# Mutating a minibinder against Trypanosoma Arp2/3 complex subunit 5

The target is subunit 5 of the actin-related protein 2/3 complex from Trypanosoma, or possibly one domain of it.

Target sequence: MSRMAPLLDKVENIPFPNLTFPHIRNIASELVTMGASDADIERELTSLTSQQQDTLMKVLYCCLEHDSKSSSTYFRWHAKLYALVGPGSITRVLTEKKV

Starting minibinder, 64 residues: SSNEIPIEYLIAMVSAFRKAKSKEELIEKLKKIVEKAKEYEDDELGRAMKKIIEDIIKELEEQQ

The site is mostly helical and largely hydrophobic. Binder helix 1 lies against target Phe16, Tyr61, Glu65, Phe75 and Leu94, while helix 3 meets target Phe75, Tyr82 and Pro87. Both reach target Ile90 and Thr91.

All structures and binding effects described here are computed predictions, not experimental results. Each trial mutates the current lead, initially the starting design.

## Trial 1: Leu45Ser

Binder Leu45, in helix 3, only grazes target Phe75. Replacing it with serine is predicted to be neutral, and the lead stays. Ser45 makes no steady target contact, while binder Asn3 now meets Phe75. The leucine probably has little contact to lose in this design.

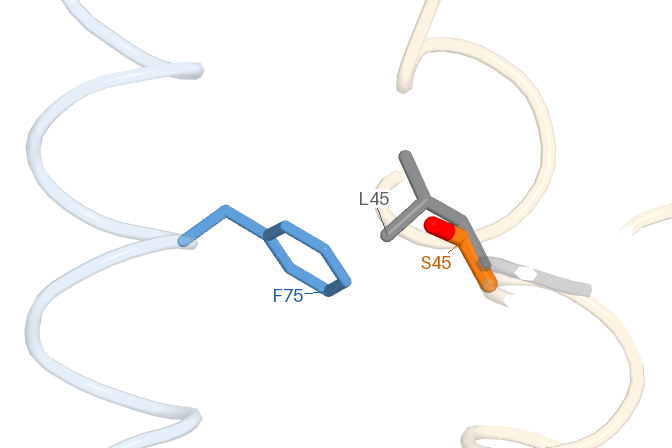
Leu45Ser beside target Phe75, with the old side chain gray, the new one orange and the target's residues blue. Dashes in these pictures mark polar contacts in a single prediction; a bond that most other predictions lack is treated as absent in the text.

## Trial 2: Ile7Val

Valine shortens binder Ile7, which rests against target Ser71 and Phe75 from helix 1. Predicted affinity is about the same, so Ile7 remains. Val7 keeps these contacts and adds target Leu64, suggesting that a smaller branched side chain can do the same job.

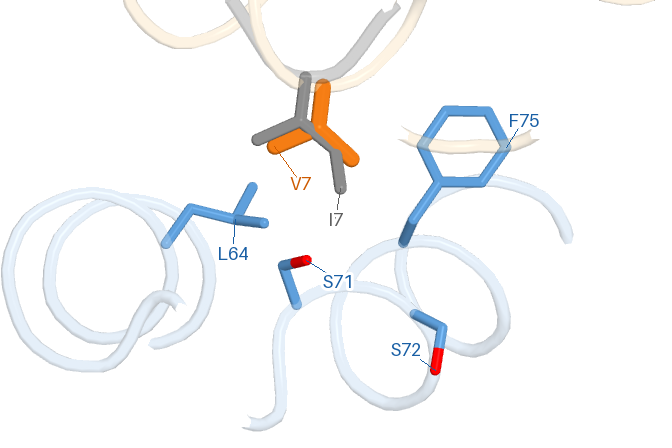
Ile7Val with target Leu64, Ser71, Ser72 and Phe75.

## Trial 3: Phe17Ile

Binder Phe17, in helix 1, lies across target Thr91, Leu94 and Thr95. Isoleucine here brings a large predicted loss and is dropped. Ile17 keeps Leu94 and reaches target Phe16 but leaves the threonines, and new contacts from binder Arg18 do not compensate. The broad ring likely covers a surface that isoleucine cannot span.

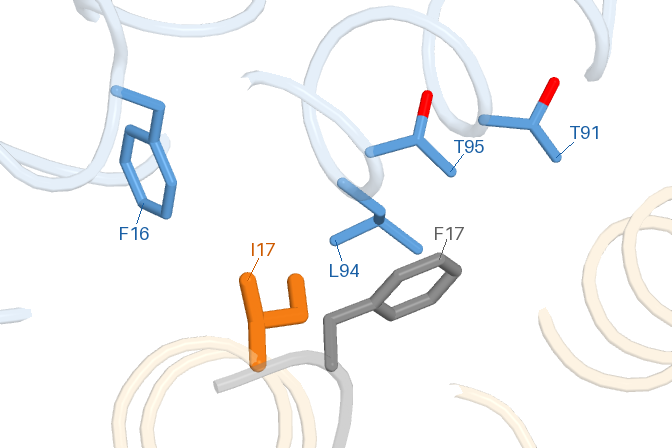
Phe17Ile with target Phe16, Thr91, Leu94 and Thr95.

## Trial 4: Ile7Tyr and Ile56Met

Tyrosine replaces binder Ile7, next to target Ser71 and Phe75, and methionine replaces helix 3's Ile56, next to target Ile90 and Thr91. The pair is predicted to be strongly deleterious and is not kept. Tyr7 trades its old contacts for target Ser68 and a hydrogen bond to the target's Leu64 backbone, while Met56 adds target Pro87. Leaving Phe75 may be costly, but neither mutation is tested alone.

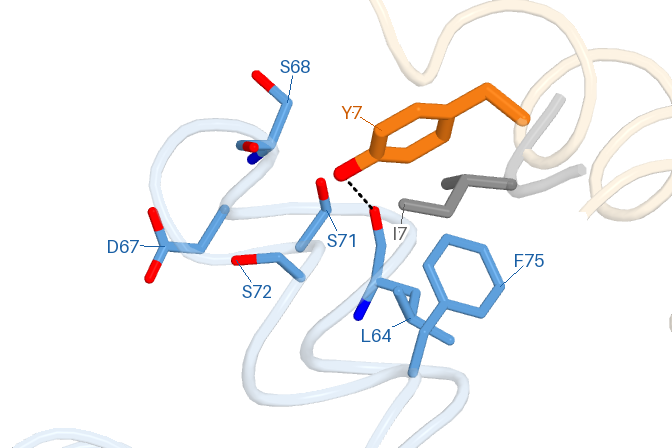
Ile7Tyr with target Leu64, Asp67, Ser68, Ser71, Ser72 and Phe75.

## Trial 5: Phe17Trp and Arg18Leu

Binder Phe17, which covers target Thr91, Leu94 and Thr95, becomes tryptophan. Its neighbor Arg18, which touches target Phe16 and forms a salt bridge with target Glu65, becomes leucine. Predicted affinity is much lower, and the lead stands. The binder cannot be placed reliably on the target, so contacts offer no explanation.

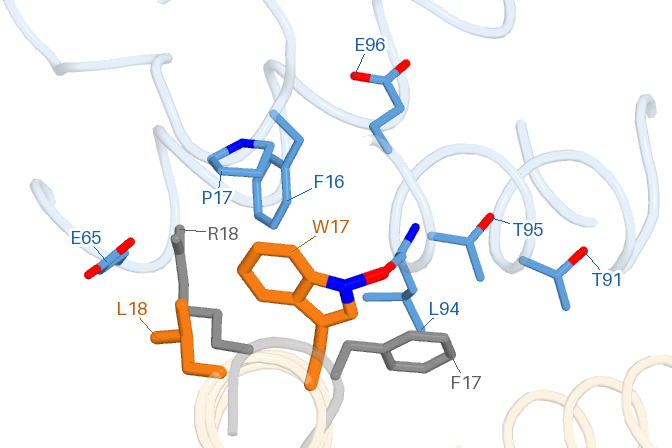
Phe17Trp and Arg18Leu with target residues including Phe16, Glu65, Thr91, Leu94 and Thr95.

## Trial 6: Ile56Ala

Alanine trims binder Ile56, which sits against target Ile90 and Thr91. The change is predicted to be neutral and is not adopted. Ala56 only brushes target Pro87 and Thr91, but binder Ile11, Val14 and Ile52 gain target Leu64, Leu94 and His78, respectively. These adjustments may offset the missing bulk.

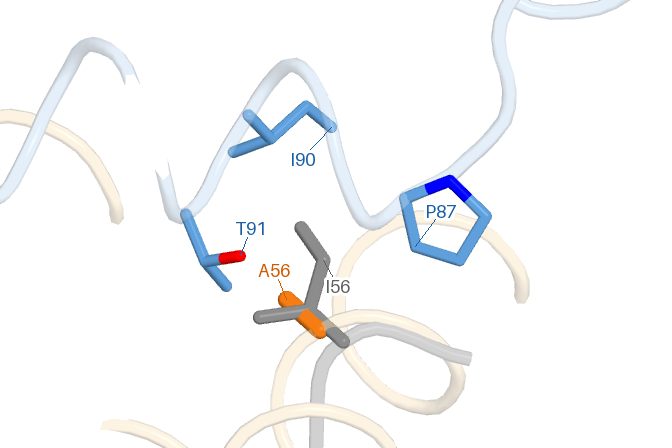
Ile56Ala with target Pro87, Ile90 and Thr91.

## Trial 7: Ile11Leu and Met13Gln

Both mutations fall in binder helix 1, where Ile11 hardly reaches target Leu64 and Met13 lies against target Tyr61 and Ile90. Together they give a predicted gain, and this variant becomes the current lead.

Leu11 meets target Glu65. Gln13 hydrogen-bonds to target Tyr61 and rests against it and Leu94. Elsewhere, binder Asn3 gains hydrogen bonds to target Ser71 and Ser72 and contact with Phe75, while binder Leu10 leaves target Phe75 and His78. An amide plausibly suits the tyrosine's hydroxyl, though the credit belongs to the pair.

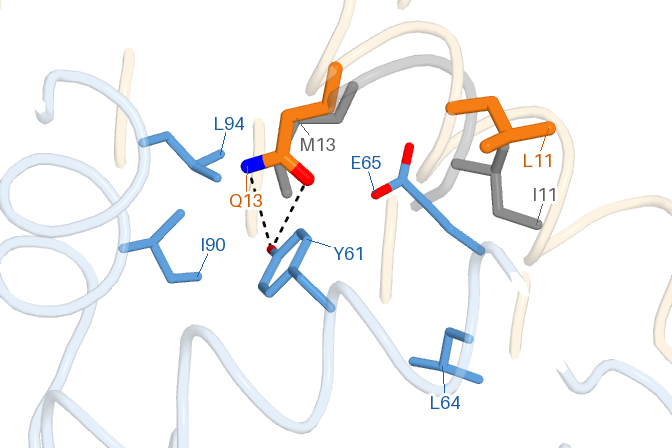
Met13Gln and Ile11Leu with target Tyr61, Leu64, Glu65, Ile90 and Leu94.

## Trial 8: Gln13Val and Phe17Ala

Valine replaces binder Gln13, the partner of target Tyr61 and Leu94, and alanine removes the Phe17 ring from target Thr91, Leu94 and Thr95. The predicted loss is large, and neither is retained. Both new residues touch only Leu94. Ring removal fits the result for Phe17Ile, but the lost Tyr61 hydrogen bond may also matter.

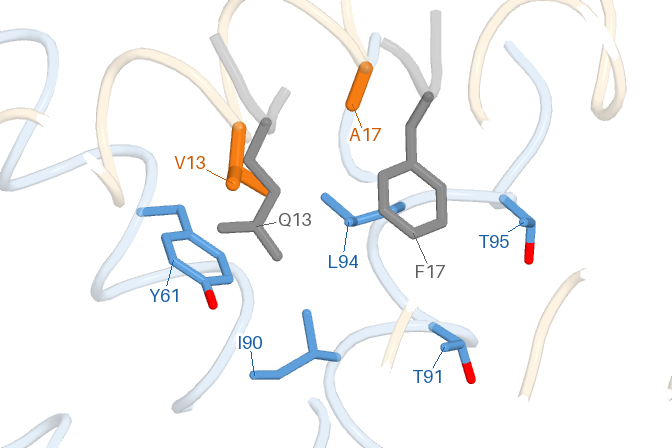
Phe17Ala and Gln13Val with target Tyr61, Ile90, Thr91, Leu94 and Thr95.

## Trial 9: Glu59Tyr

Binder Glu59, in helix 3, makes only glancing contact with target Pro87, Gly88 and Thr91. Tyrosine here is predicted to be beneficial and joins Leu11 and Gln13 in the current lead. Tyr59 settles against those same residues. Proline and glycine likely offer a shallow, uncharged surface better suited to a flat ring than to a carboxylate.

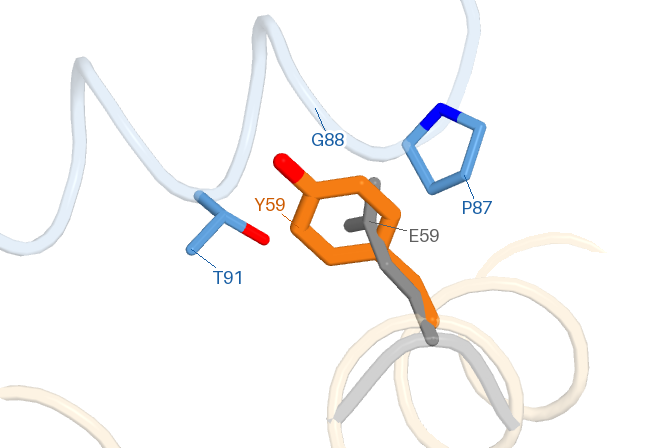
Glu59Tyr with target Pro87, Gly88 and Thr91.

## Trial 10: Pro6Ala

Binder Pro6, early in helix 1, touches target Phe75. With alanine, predicted affinity is essentially unchanged, and Pro6 stays. Ala6 still meets Phe75, so the proline ring appears unnecessary for that contact.

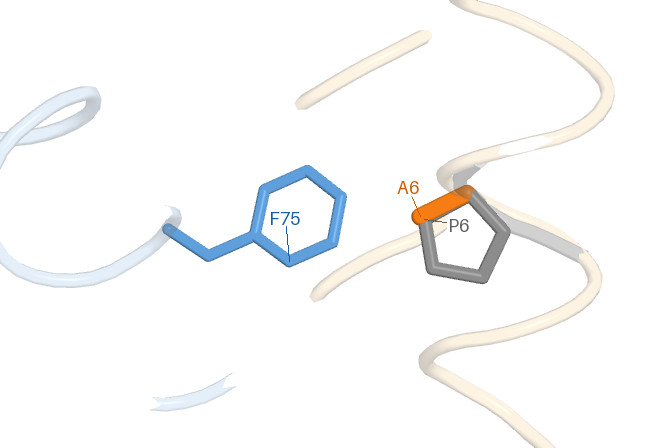
Pro6Ala with target Phe75.

## Trial 11: Ile7Ala

In the current lead, binder Ile7 contacts target Ser68 and Phe75. Cutting it to alanine lowers predicted affinity, so isoleucine is kept. Ala7 retains only Phe75, and binder Asn3 loses its Phe75 contact and its hydrogen bond to target Ser72. Since valine is tolerated in the starting design, this position seems to need moderate bulk.

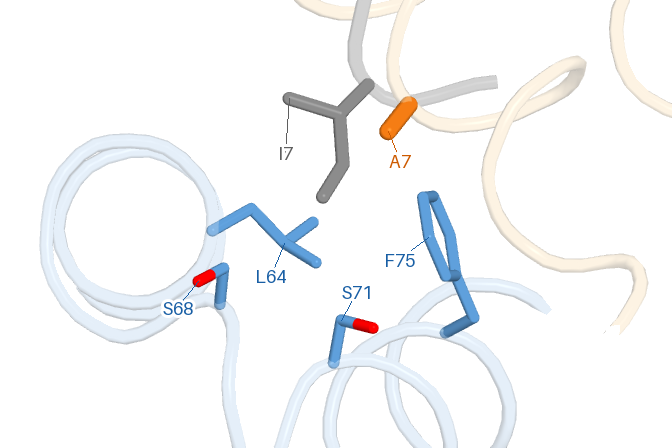
Ile7Ala with target Leu64, Ser68, Ser71 and Phe75.

## Trial 12: Leu45Asp

Binder Leu45 now sits against target Phe75. Aspartate is predicted to be deleterious and is set aside. Asp45 scarcely reaches the ring, and binder Asn3 loses its hydrogen bond to target Ser72. The contrast with neutral Leu45Ser could reflect the cost of a charge beside a hydrophobic ring, or leucine's fuller contact in this lead.

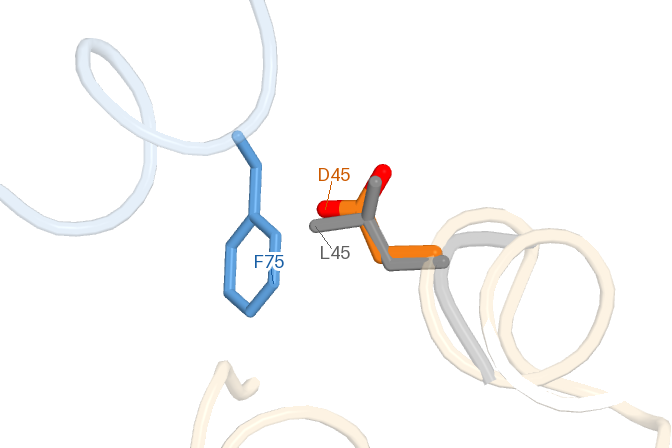
Leu45Asp with target Phe75.

## Trial 13: Ile7Ala and Leu45Asp

This trial combines the mutations at binder Ile7, which touches target Ser68 and Phe75, and binder Leu45, which also touches Phe75. Predicted affinity falls sharply, further than with either alone, and the lead holds. Both new residues make only faint contacts, and binder Asn3 lets go of target Ser71, Ser72 and Phe75. The losses appear to accumulate around Phe75.

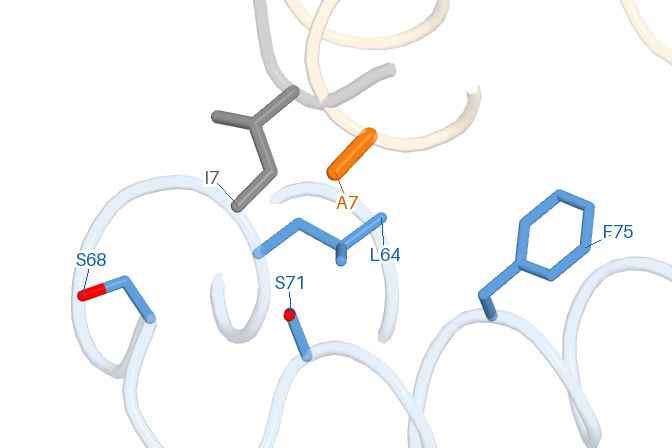
Ile7Ala from the double mutant, with target Leu64, Ser68, Ser71 and Phe75.

## Trial 14: Ile56Ala

Alanine again replaces binder Ile56, which now rests against target Pro87 and Ile90. A large predicted loss follows, and Ile56 stays. Ala56 only skims Pro87, binder Gln13 no longer lies against target Tyr61, and binder Ile7 leaves target Ser68. The same mutation is neutral in trial 6, so the interface with Leu11, Gln13 and Tyr59 may be less able to adjust around the gap.

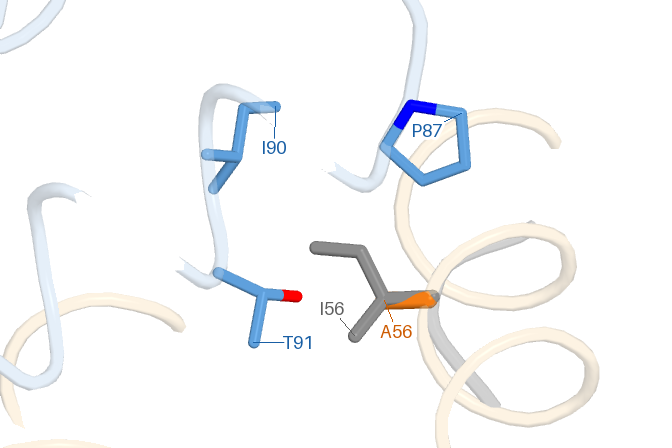
Ile56Ala with target Pro87, Ile90 and Thr91.

## Trial 15: Val14Ala and Leu45Asp

Binder Val14, in helix 1 among target Phe16, Tyr61 and Leu94, becomes alanine, while binder Leu45, beside target Phe75, becomes aspartate. The combination is predicted to be strongly deleterious and is discarded. Ala14 only grazes target Phe16, Tyr61 and Glu65, and Asp45 has no persistent contact. The loss exceeds that of Leu45Asp alone, suggesting that valine fills useful hydrophobic space.

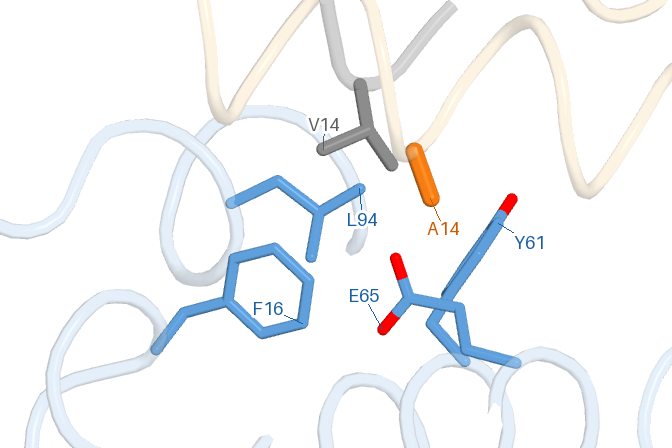
Val14Ala with target Phe16, Tyr61, Glu65 and Leu94.

## Trial 16: Asn3Leu and Ile7Ala

Leucine replaces the binder's loop residue Asn3, which hydrogen-bonds to target Ser71 and Ser72 and touches Phe75. Alanine replaces binder Ile7, beside target Ser68 and Phe75. Predicted affinity is lower, and the lead is unchanged. Leu3 lies against Ser71 and Ser72 without hydrogen bonds, and Ala7 hardly meets Phe75. The loss resembles that of Ile7Ala alone, so Asn3Leu shows no clear extra cost.

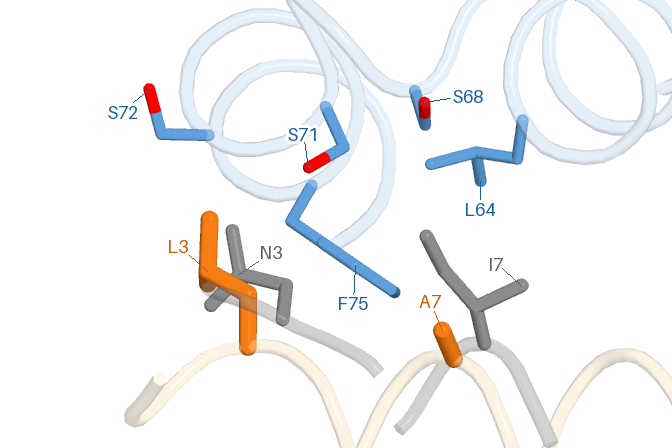
Asn3Leu and Ile7Ala with target Leu64, Ser68, Ser71, Ser72 and Phe75.

## Trial 17: Leu60Met

Binder Leu60, late in helix 3, lightly touches target Thr91. Methionine is predicted to be neutral and is not carried forward. Met60 forms no steady target contact, as might be expected at the edge of the interface.

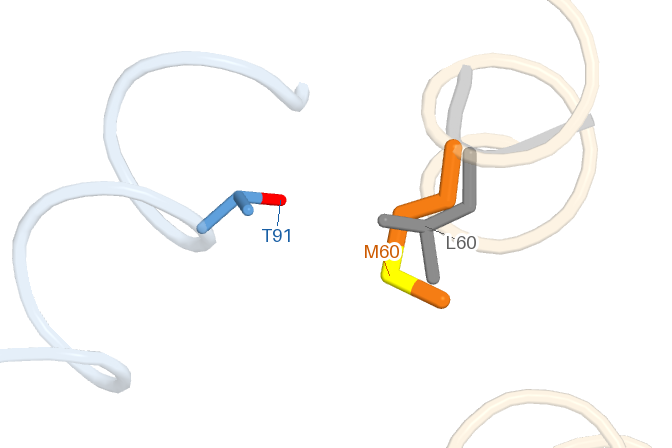
Leu60Met with target Thr91.

## Trial 18: Met49Phe

Binder Met49, in helix 3, lies against target Phe75 and His78. Phenylalanine gives a predicted loss, so methionine remains. Phe49 keeps His78 but loses Phe75, while binder Arg18 regains its salt bridge with target Glu65. A flexible chain probably fits between the target's rings better than a rigid aromatic does.

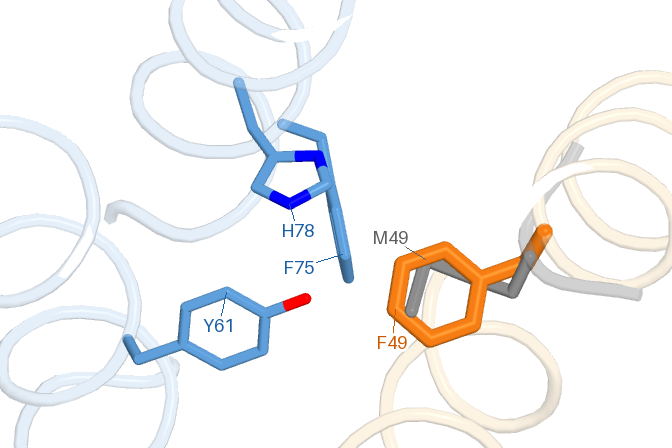
Met49Phe with target Tyr61, Phe75 and His78.

## Final design: Ile11Leu, Met13Gln and Glu59Tyr

The best design overall is the lead from trial 9. Its predicted affinity is much higher than that of the start, and its interface is modelled with confidence.

Final sequence: SSNEIPIEYLLAQVSAFRKAKSKEELIEKLKKIVEKAKEYEDDELGRAMKKIIEDIIKYLEEQQ

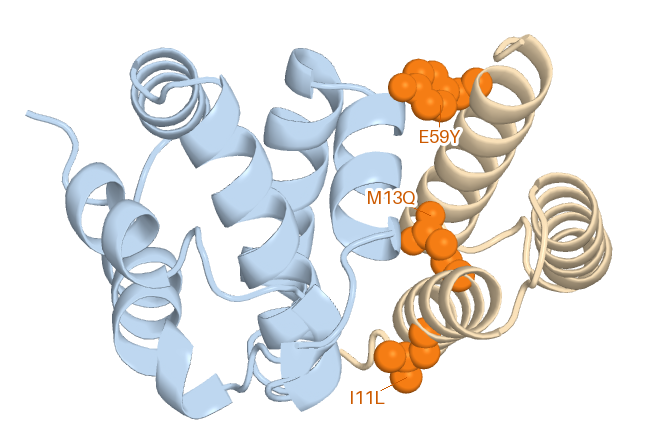
The final complex, with the target pale blue, the binder pale orange and side chains that differ from the start as orange spheres.

## What this target wants from a binder

On binder helix 1, the predictions favor phenylalanine at 17, over target Thr91, Leu94 and Thr95, and probably valine rather than alanine at 14. They favor Leu11 and Gln13 as a pair, with the glutamine hydrogen-bonded to target Tyr61.

Around target Phe75, they favor medium-sized, nonaromatic hydrophobic residues on the binder: isoleucine or valine at 7, leucine at 45 and flexible methionine at 49. Over target Pro87 to Thr91, they favor binder Tyr59 with Ile56 alongside. Binder Leu10, Ile52 and Asp55 also sit in the modelled interface but are untested, while positions 6 and 60 tolerate the substitutions tried.

The predictions argue against shrinking binder Phe17, cutting Ile7 to alanine, or placing aspartate at 45 or phenylalanine at 49. A regained salt bridge to target Glu65 does not rescue variants that lose hydrophobic contact. Alanine at binder position 56 is also disfavored in the final design despite being neutral at the start, so a position's tolerance needs rechecking whenever the lead changes.